Q: How does a small helical protein bind a site where arginines and lysines surround a patch of nonpolar strand residues? The target is a RelE/StbE family addiction module toxin from Cyanophyceae, possibly just one domain of it, and the binder is a 75-residue minibinder.

Target sequence: MSYQIEFSRRAEKNLKRLSRQDQKRISDKIDTLAQEPRPSGVEKLQGRGEDAYRIRVGMYRVLYEIRDRELVILGVAEKVHWLVK

Starting binder: MAAPANETRRERRRRYRRIIARLLDLLEGNGNADANAIAAAERILRALDAGDEGVSDDEIERVIETLMMLILLSD

Predicted structure:
């Protein structure tokens, strides 16, 4: 069963601000969600709407939700321990 | 989700409202929520529901960014 991957406008903007290398790393991980939408280690978020999830890709976290056979990327952000730099 | 080539201002404001409402729900469902962030989001929702043109897209985007960061980084 394969899911249709969609990106929100915000997720697209988030990705475009990253290096080409990081964009590719994150995009490759997201592509795997089409075949395995709830991978090992995923965090399910509690809420009243569609099922929502958070995953880690290197230093980044990705927020997405699943509706039927559609998976929507809501946002991408760096899990920054800014203070350790 | 591609950028809407001919999205009207009204459509954009409805999209913003849906996003804020969704993120607020997730924030409240997944731990102690930042009271200032919640209040800001609720103010924006009330302004959008009232058709208040004084709230800029930039301000709305900043609130959305804050909510997103809280959800993504909350553990």
């Amino acid at each position: 069963m394969s899911y249709q991957i969609e990106f929100s406008r915000r997720a697209e903007k988030n990705l475009k601000r990253l290096s080409r290398q990081d964009q590719k790393r994150i995009s490759d991980k997201i592509d795997t969600l089409a075949q395995e939408p709830r991978p090992s280690g995923v965090e399910k978020l509690q809420g009243r709407g569609e099922d929502a999830y958070r995953i880690r890709v290197g230093m980044y976290r990705v927020l997405y939700e699943i509706r039927d056979r559609e998976l929507v990327i809501l946002g991408v952000a760096e899990k920054v321990h800014w203070l350790v730099k | 989700m591609a950028a809407p080539a001919n999205e009207t201002r009204r459509e954009r404001r409805r999209r913003y409202r849906r996003i804020i409402a969704r993120l607020l729900d997730l924030l409240e469902g997944n731990g102690n929520a930042d009271a200032n962030a919640i209040a800001a989001a609720e103010r924006i929702l009330r302004a959008l529901d009232a058709g208040d043109e004084g709230v800029s897209d930039d301000e709305i985007e900043r609130v959305i960014e804050t909510l997103m960061m809280l959800i993504l980084l909350s553990d």

A: It has to fit the nonpolar surface while accommodating charges that are costly to pull out of water. All structures here are computed, and every verdict on binding reflects a predicted interface score, with nothing measured. Each variant mutates the best binder so far, called the template.

Q: What does E65->D do in the binder's third helix?

A: The prediction is essentially unchanged, so the template stays. Glutamate and the shorter aspartate both form a salt bridge with target R10, which suggests that reach matters little here.

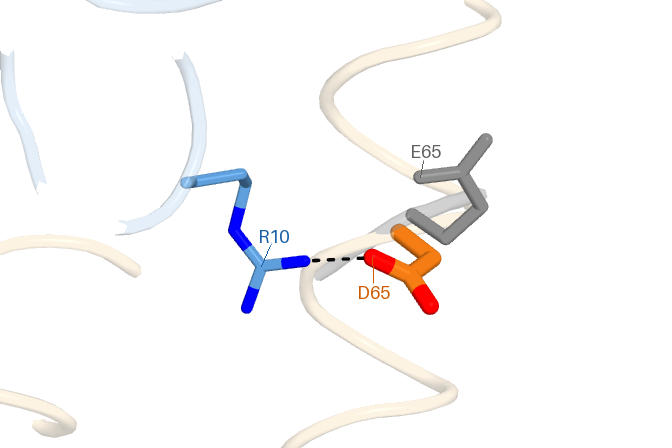
E65->D beside target R10, with the old side chain gray, the new one orange and target residues blue. Dashes in these pictures mark polar contacts in a single prediction; the text counts only contacts that most of the models share.

Q: And L73->F, near the end of that helix?

A: The modelled interface improves, and this variant becomes the template. Leucine rests against target K79, whereas phenylalanine also reaches target R61, A77 and E78. The broad ring probably covers more surface, including the hydrocarbon stems of those charged side chains, although binder L72 loses contact with target V62.

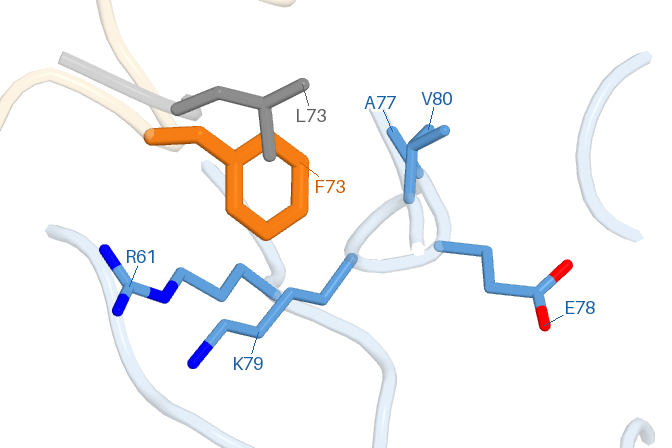
L73->F among target R61, A77, E78 and K79.

Q: How does P4->L/N30->E/M69->L/F73->P fare?

A: It comes out far behind in the prediction, with no reliable placement on the target. In the template, binder P4 and N30 hydrogen-bond to target R9 and Q46 respectively, and binder M69 touches target A77. Proline removes the ring at binder position 73 and may distort the helix, but the four mutations cannot be separated.

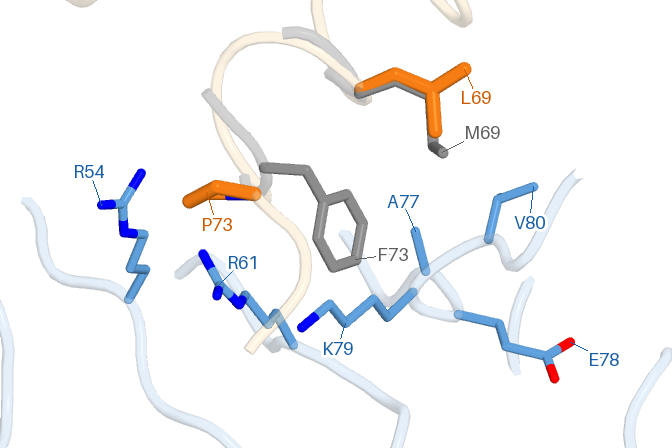
F73->P and M69->L near target R61, A77 and K79, with the variant overlaid on the template's pose.

Q: What about A2->V/D25->R/N30->L/E61->D?

A: That is a predicted loss. In the binder's first helix, D25 forms a salt bridge and a backbone hydrogen bond with target R48, which arginine only grazes. Leucine at binder position 30 gives up the hydrogen bond to target Q46 and hardly reaches target L45. Binder D61 keeps the bridge to target R10, and position 2 remains unengaged, so the first-helix mutations are the likelier causes.

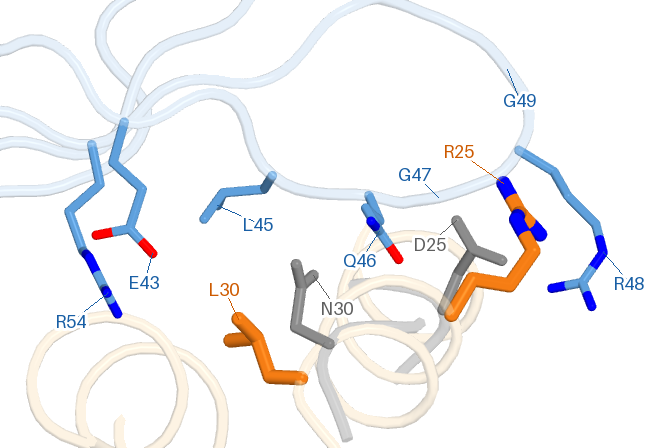
D25->R and N30->L along target L45, Q46, G47 and R48.

Q: Where does R15->M/D25->R/L26->A/L72->F land?

A: It is far inferior by the score, and no dependable complex emerges. Binder R15 no longer sets a positive charge beside target R9, but the variant also removes the acid facing target R48, shrinks the leucine over target A52 and L63, and enlarges the one against target R54, R61, L63 and A77. Any of these could contribute.

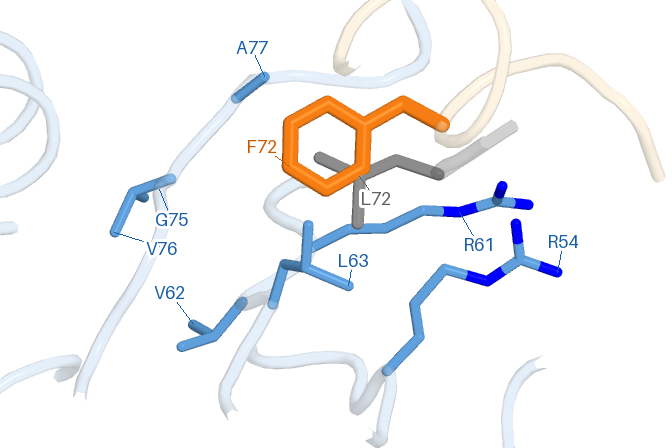
L72->F amid target R54, R61, L63 and A77.

Q: What happens with L72->Q alone?

A: The modelled interface deteriorates sharply, and the binder's position becomes uncertain. Glutamine is close to leucine in size, but its amide needs hydrogen-bond partners that the side chains of target L63 and A77 cannot supply. This single mutation suggests that nonpolar packing at binder position 72 anchors the complex.

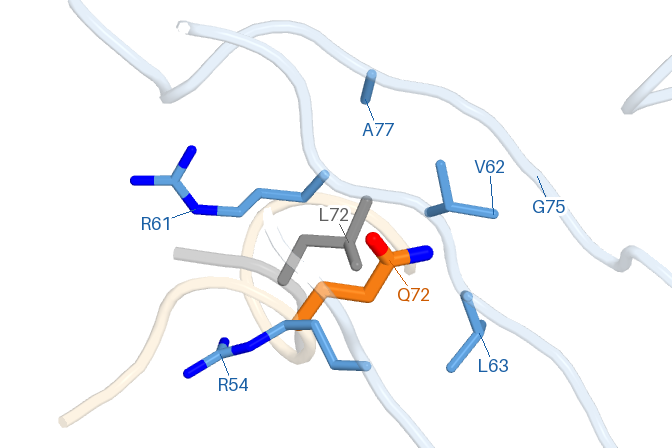
L72->Q with target R54, R61, L63 and A77.

Q: And D25->N/M68->F/I71->E/L72->R?

A: This is computed to be highly unfavorable, without a trustworthy pose to inspect. Binder M68, I71 and L72 all meet target L63 in the template. Adding two charges and a bulky ring plausibly disrupts that cluster, while asparagine removes the charge facing target R48.

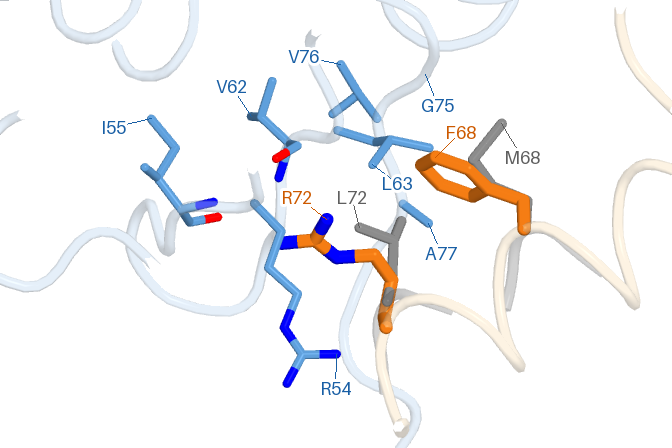
L72->R and M68->F near target R54, L63 and G75, with the variant overlaid on the template's pose.

Q: What comes of D25->N/E61->I?

A: It is inferior by the score. Binder N25 still hydrogen-bonds to the backbone of target R48 but cannot form the salt bridge, and binder I61 merely brushes target R10, where glutamate has another. Losing these charge pairs probably explains the result, though their shares are unknown.

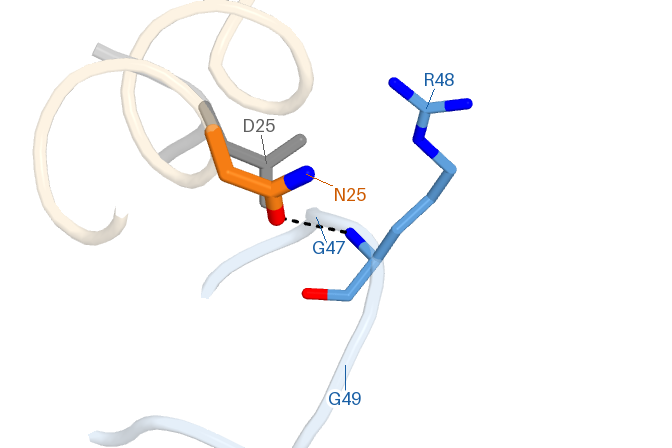
D25->N beside target G47, R48 and G49.

Q: What does A2->V do by itself?

A: The prediction stays about level, and the mutation is not kept. Neither side chain has a lasting contact with the target. Binder A3 and P4 let go of target R9, so those contacts appear to count for little.

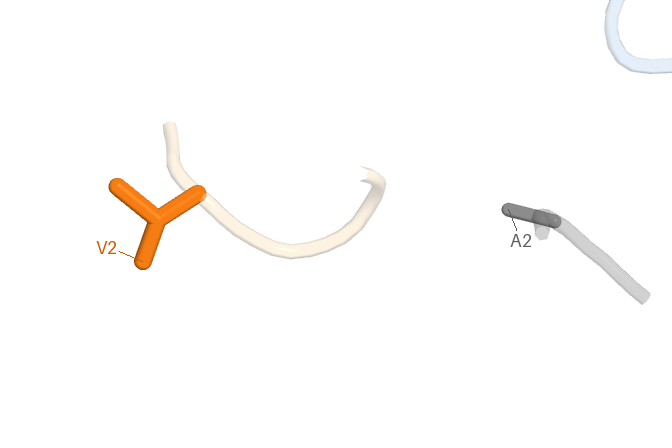
A2->V with the old binder overlaid on the new pose and no target residue near enough to draw.

Q: How about P4->L/R15->M/D25->H/L72->F?

A: A large predicted loss follows, with no credible docking arrangement. The mutations alter two binder residues touching target R9, the acid paired with target R48, and the leucine over the target's strands. Both variants with binder F72 fare badly, hinting that the ring fits poorly, but both also change binder R15 and D25.

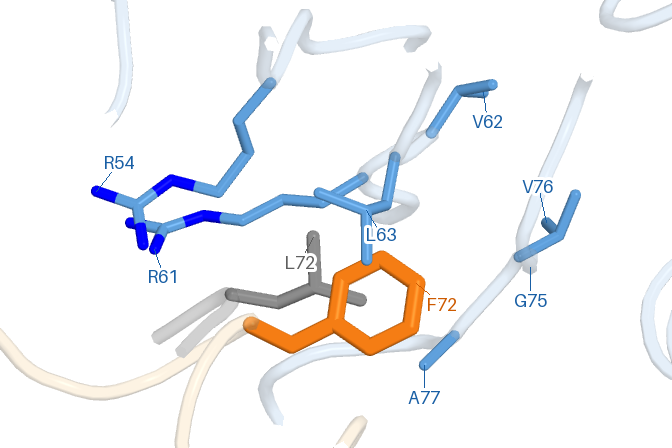
L72->F near target R61, V62, L63 and A77.

Q: What is the result of A3->E/R22->H/L26->M/L72->I?

A: It falls far behind in the prediction. Binder R22 touches target G49, hydrogen-bonds to the backbone of target E50 and forms a salt bridge with target E65; histidine offers only a hydrogen bond to that last residue. Binder E3 lacks alanine's contact with target R9, and binder M26 trades target A52 for L74. Binder I72 retains most of leucine's contacts, so the lost arginine network is a reasonable suspect, though isoleucine's different branching may matter too.

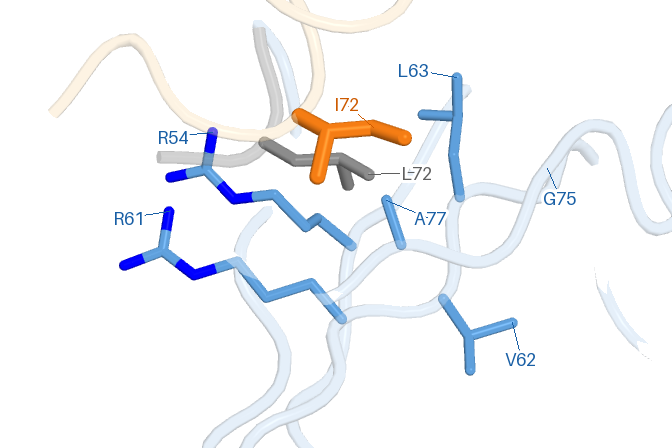
L72->I among target R54, R61, L63 and A77.

Q: And I19->E/E65->D?

A: This variant is superior by the score, and both mutations enter the template. Binder I19 has no stable target contact, whereas glutamate reaches from the first helix to form a salt bridge with target R10. Binder position 65, unengaged in the preceding template, only grazes that arginine as aspartate. Since E65->D alone is neutral in the starting binder, the new bridge is the likelier explanation, although I19->E is not isolated.

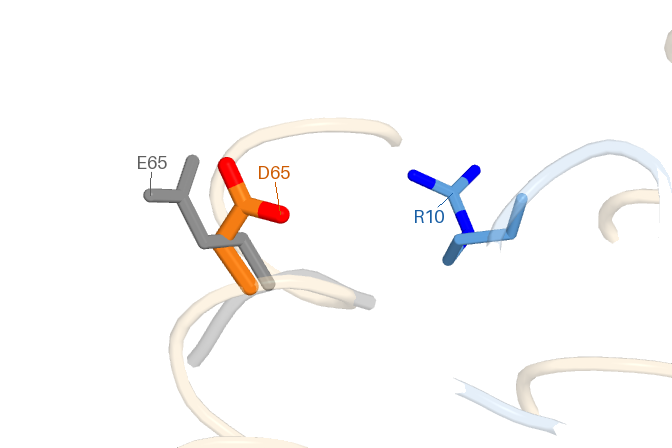
E65->D next to target R10.

Q: What does A5->P/D25->E bring?

A: There is no clear predicted change, and the template stands. Proline loses a faint contact with target R9. Binder D25 now hydrogen-bonds to the backbone of target R48 and G49, while glutamate only skims that loop. A new hydrogen bond from binder R22 to the backbone of target R48 may compensate.

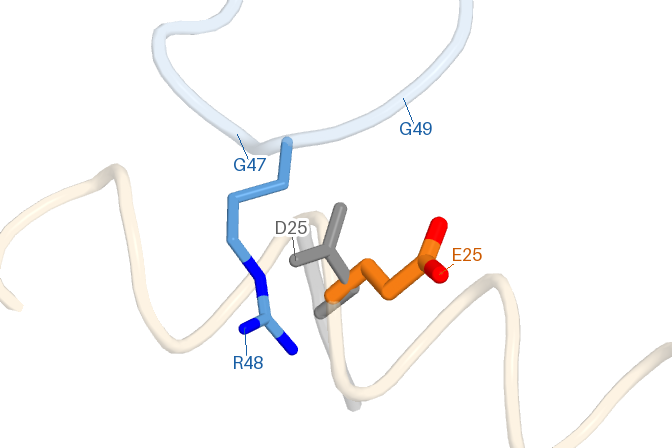
D25->E alongside target G47, R48 and G49.

Q: And D25->E on its own?

A: It roughly ties with the template by the score and is not adopted. Here glutamate forms a salt bridge with target R48, and binder R22 and E28 gain contacts there too, but binder N30 releases target L45 and Q46. The trade along this loop seems to balance out.

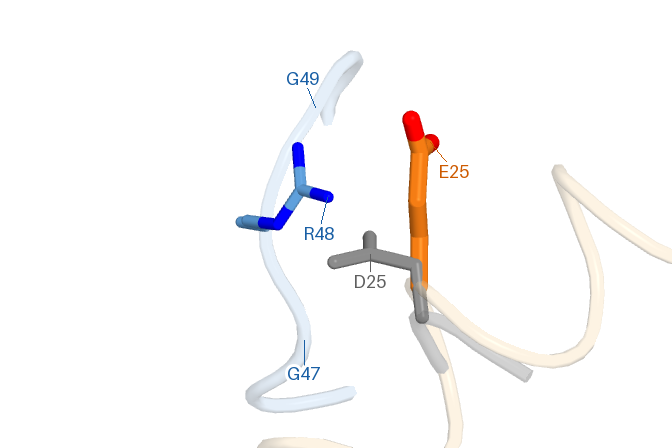
D25->E facing target G47, R48 and G49.

Q: How does A2->Y/D25->E/G29->A/N32->I compare?

A: It comes out ahead in the prediction, and all four mutations carry forward. Binder A29 sits against target Q46, which glycine scarcely reaches, and alanine generally stabilizes helices. Binder E25 keeps the contact with target G47 and the hydrogen bond to the backbone of target R48, while binder Y2 and I32 have no persistent target partners. Elsewhere, binder L72 regains target V62 and binder L26 leaves target L63. Alanine is a plausible contributor, but it cannot be credited alone.

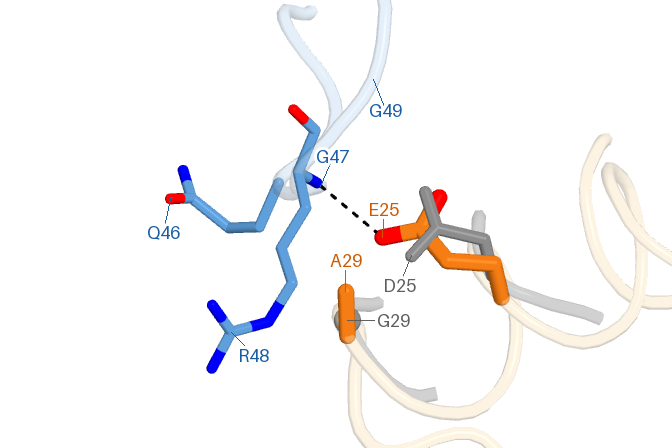
D25->E and G29->A along target Q46, G47, R48 and G49.

Q: What about E19->D/I64->L/L72->N/S74->R?

A: The modelled interface deteriorates greatly. The shorter binder D19 loses the salt bridge to target R10, though binder L64 still lies against that arginine. Binder N72 loses leucine's contacts with target V62 and L63, and binder R74 brings a positive charge close to target R54. Reduced packing and poorer charge pairing probably add together.

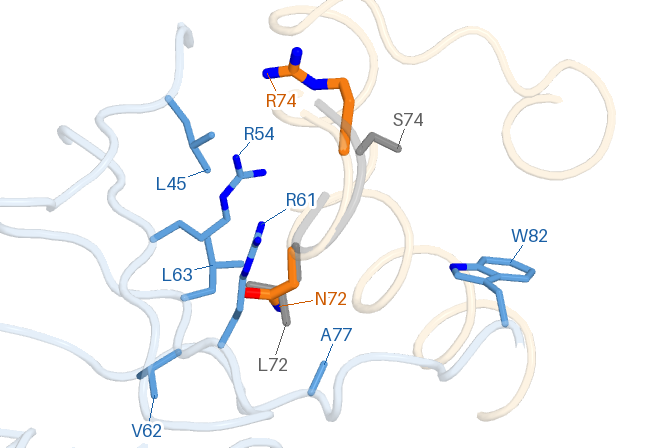
L72->N and S74->R near target R54, R61, L63 and A77.

Q: Where does Y16->M/E25->K stand?

A: It is computed to be unfavorable. Binder position 16 only brushes target R10 either way. Lysine, however, replaces a hydrogen bond to the backbone of target R48 with a like charge near that arginine, and binder R22 slips off target G49. Repulsion is the natural inference, consistent with the variants carrying binder R25.

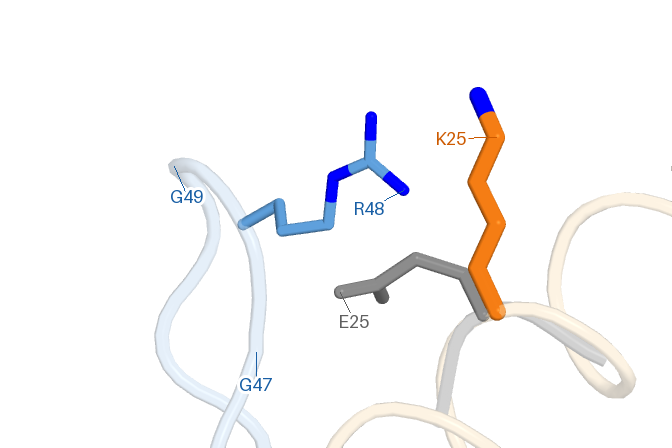
E25->K beside target G47, R48 and G49.

Q: What follows from E61->W/F73->M?

A: The predicted loss is large. Binder E61 forms salt bridges with target R10 and K13 in this template, and tryptophan lies against both without offsetting their charge. Binder M73 touches the same target residues as phenylalanine, though a flexible chain may fill the space less well than a ring. The bridge from binder E7 to target R9 also disappears. Lost charge pairing is the most visible change, but neither mutation is isolated.

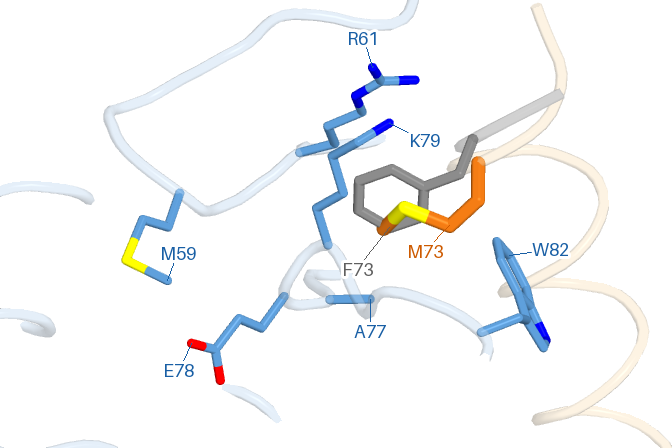
F73->M among target R61, A77, E78 and K79.

Q: And N30->S/L72->E?

A: It is far inferior by the score, and the binder finds no convincing placement. Serine may be too short to reach the backbone of target Q46, and glutamate puts a charge where leucine meets target V62, L63 and A77. Nearby target R54 and R61 apparently do not make that spot hospitable to an acid.

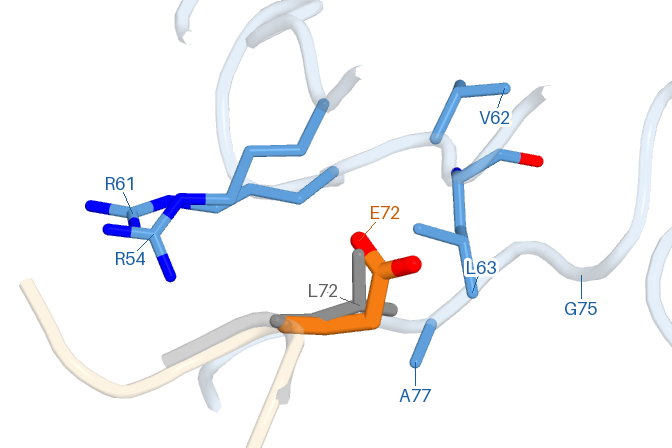
L72->E near target R54, R61 and L63, with the variant overlaid on the template's pose.

Q: Which design is best overall?

A: The template carrying A2->Y/I19->E/D25->E/G29->A/N32->I/E65->D/L73->F. It comes out far ahead of the starting binder in the prediction, and its interface is modelled with confidence.

Its sequence: MYAPANETRRERRRRYRREIARLLELLEANGIADANAIAAAERILRALDAGDEGVSDDEIERVIDTLMMLILFSD

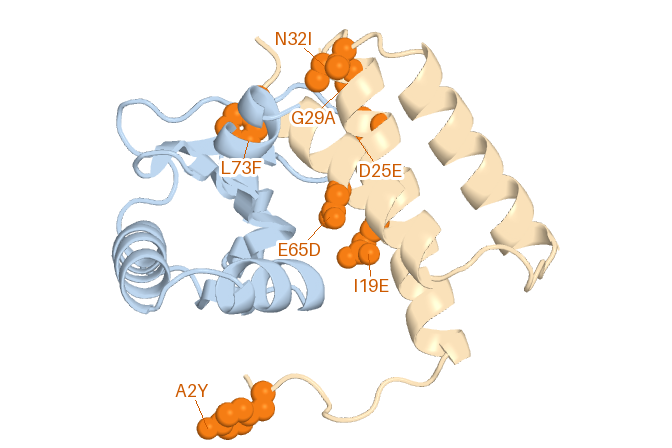
The whole final complex, with the target pale blue, the binder pale orange and side chains that differ from the start as orange spheres.

Q: What does this target want from a binder?

A: The predictions favor a nonpolar center bordered by complementary charges. On the binder's third helix, M68, I71 and L72 gather around target L63, and F73 spreads an aromatic ring over target R61 and A77 to K79. The evidence is clearest for binder L72 and F73, since single mutations test both positions.

Around that center, the predictions favor glutamates at binder positions 19 and 61, facing the target helix that bears R10 and K13. Along the target loop from L45 to E50, they favor binder R22, either acid at 25, alanine at 29 and a hydrogen-bonding asparagine at 30. These preferences rest mostly on combined mutations and are less certain.

Above all, the predictions argue against a polar side chain at binder position 72, where even phenylalanine and isoleucine appear only in variants with large computed losses. They also discourage removing the acid at binder position 61, or placing positive charges at binder positions 25 and 74 beside the target's arginines.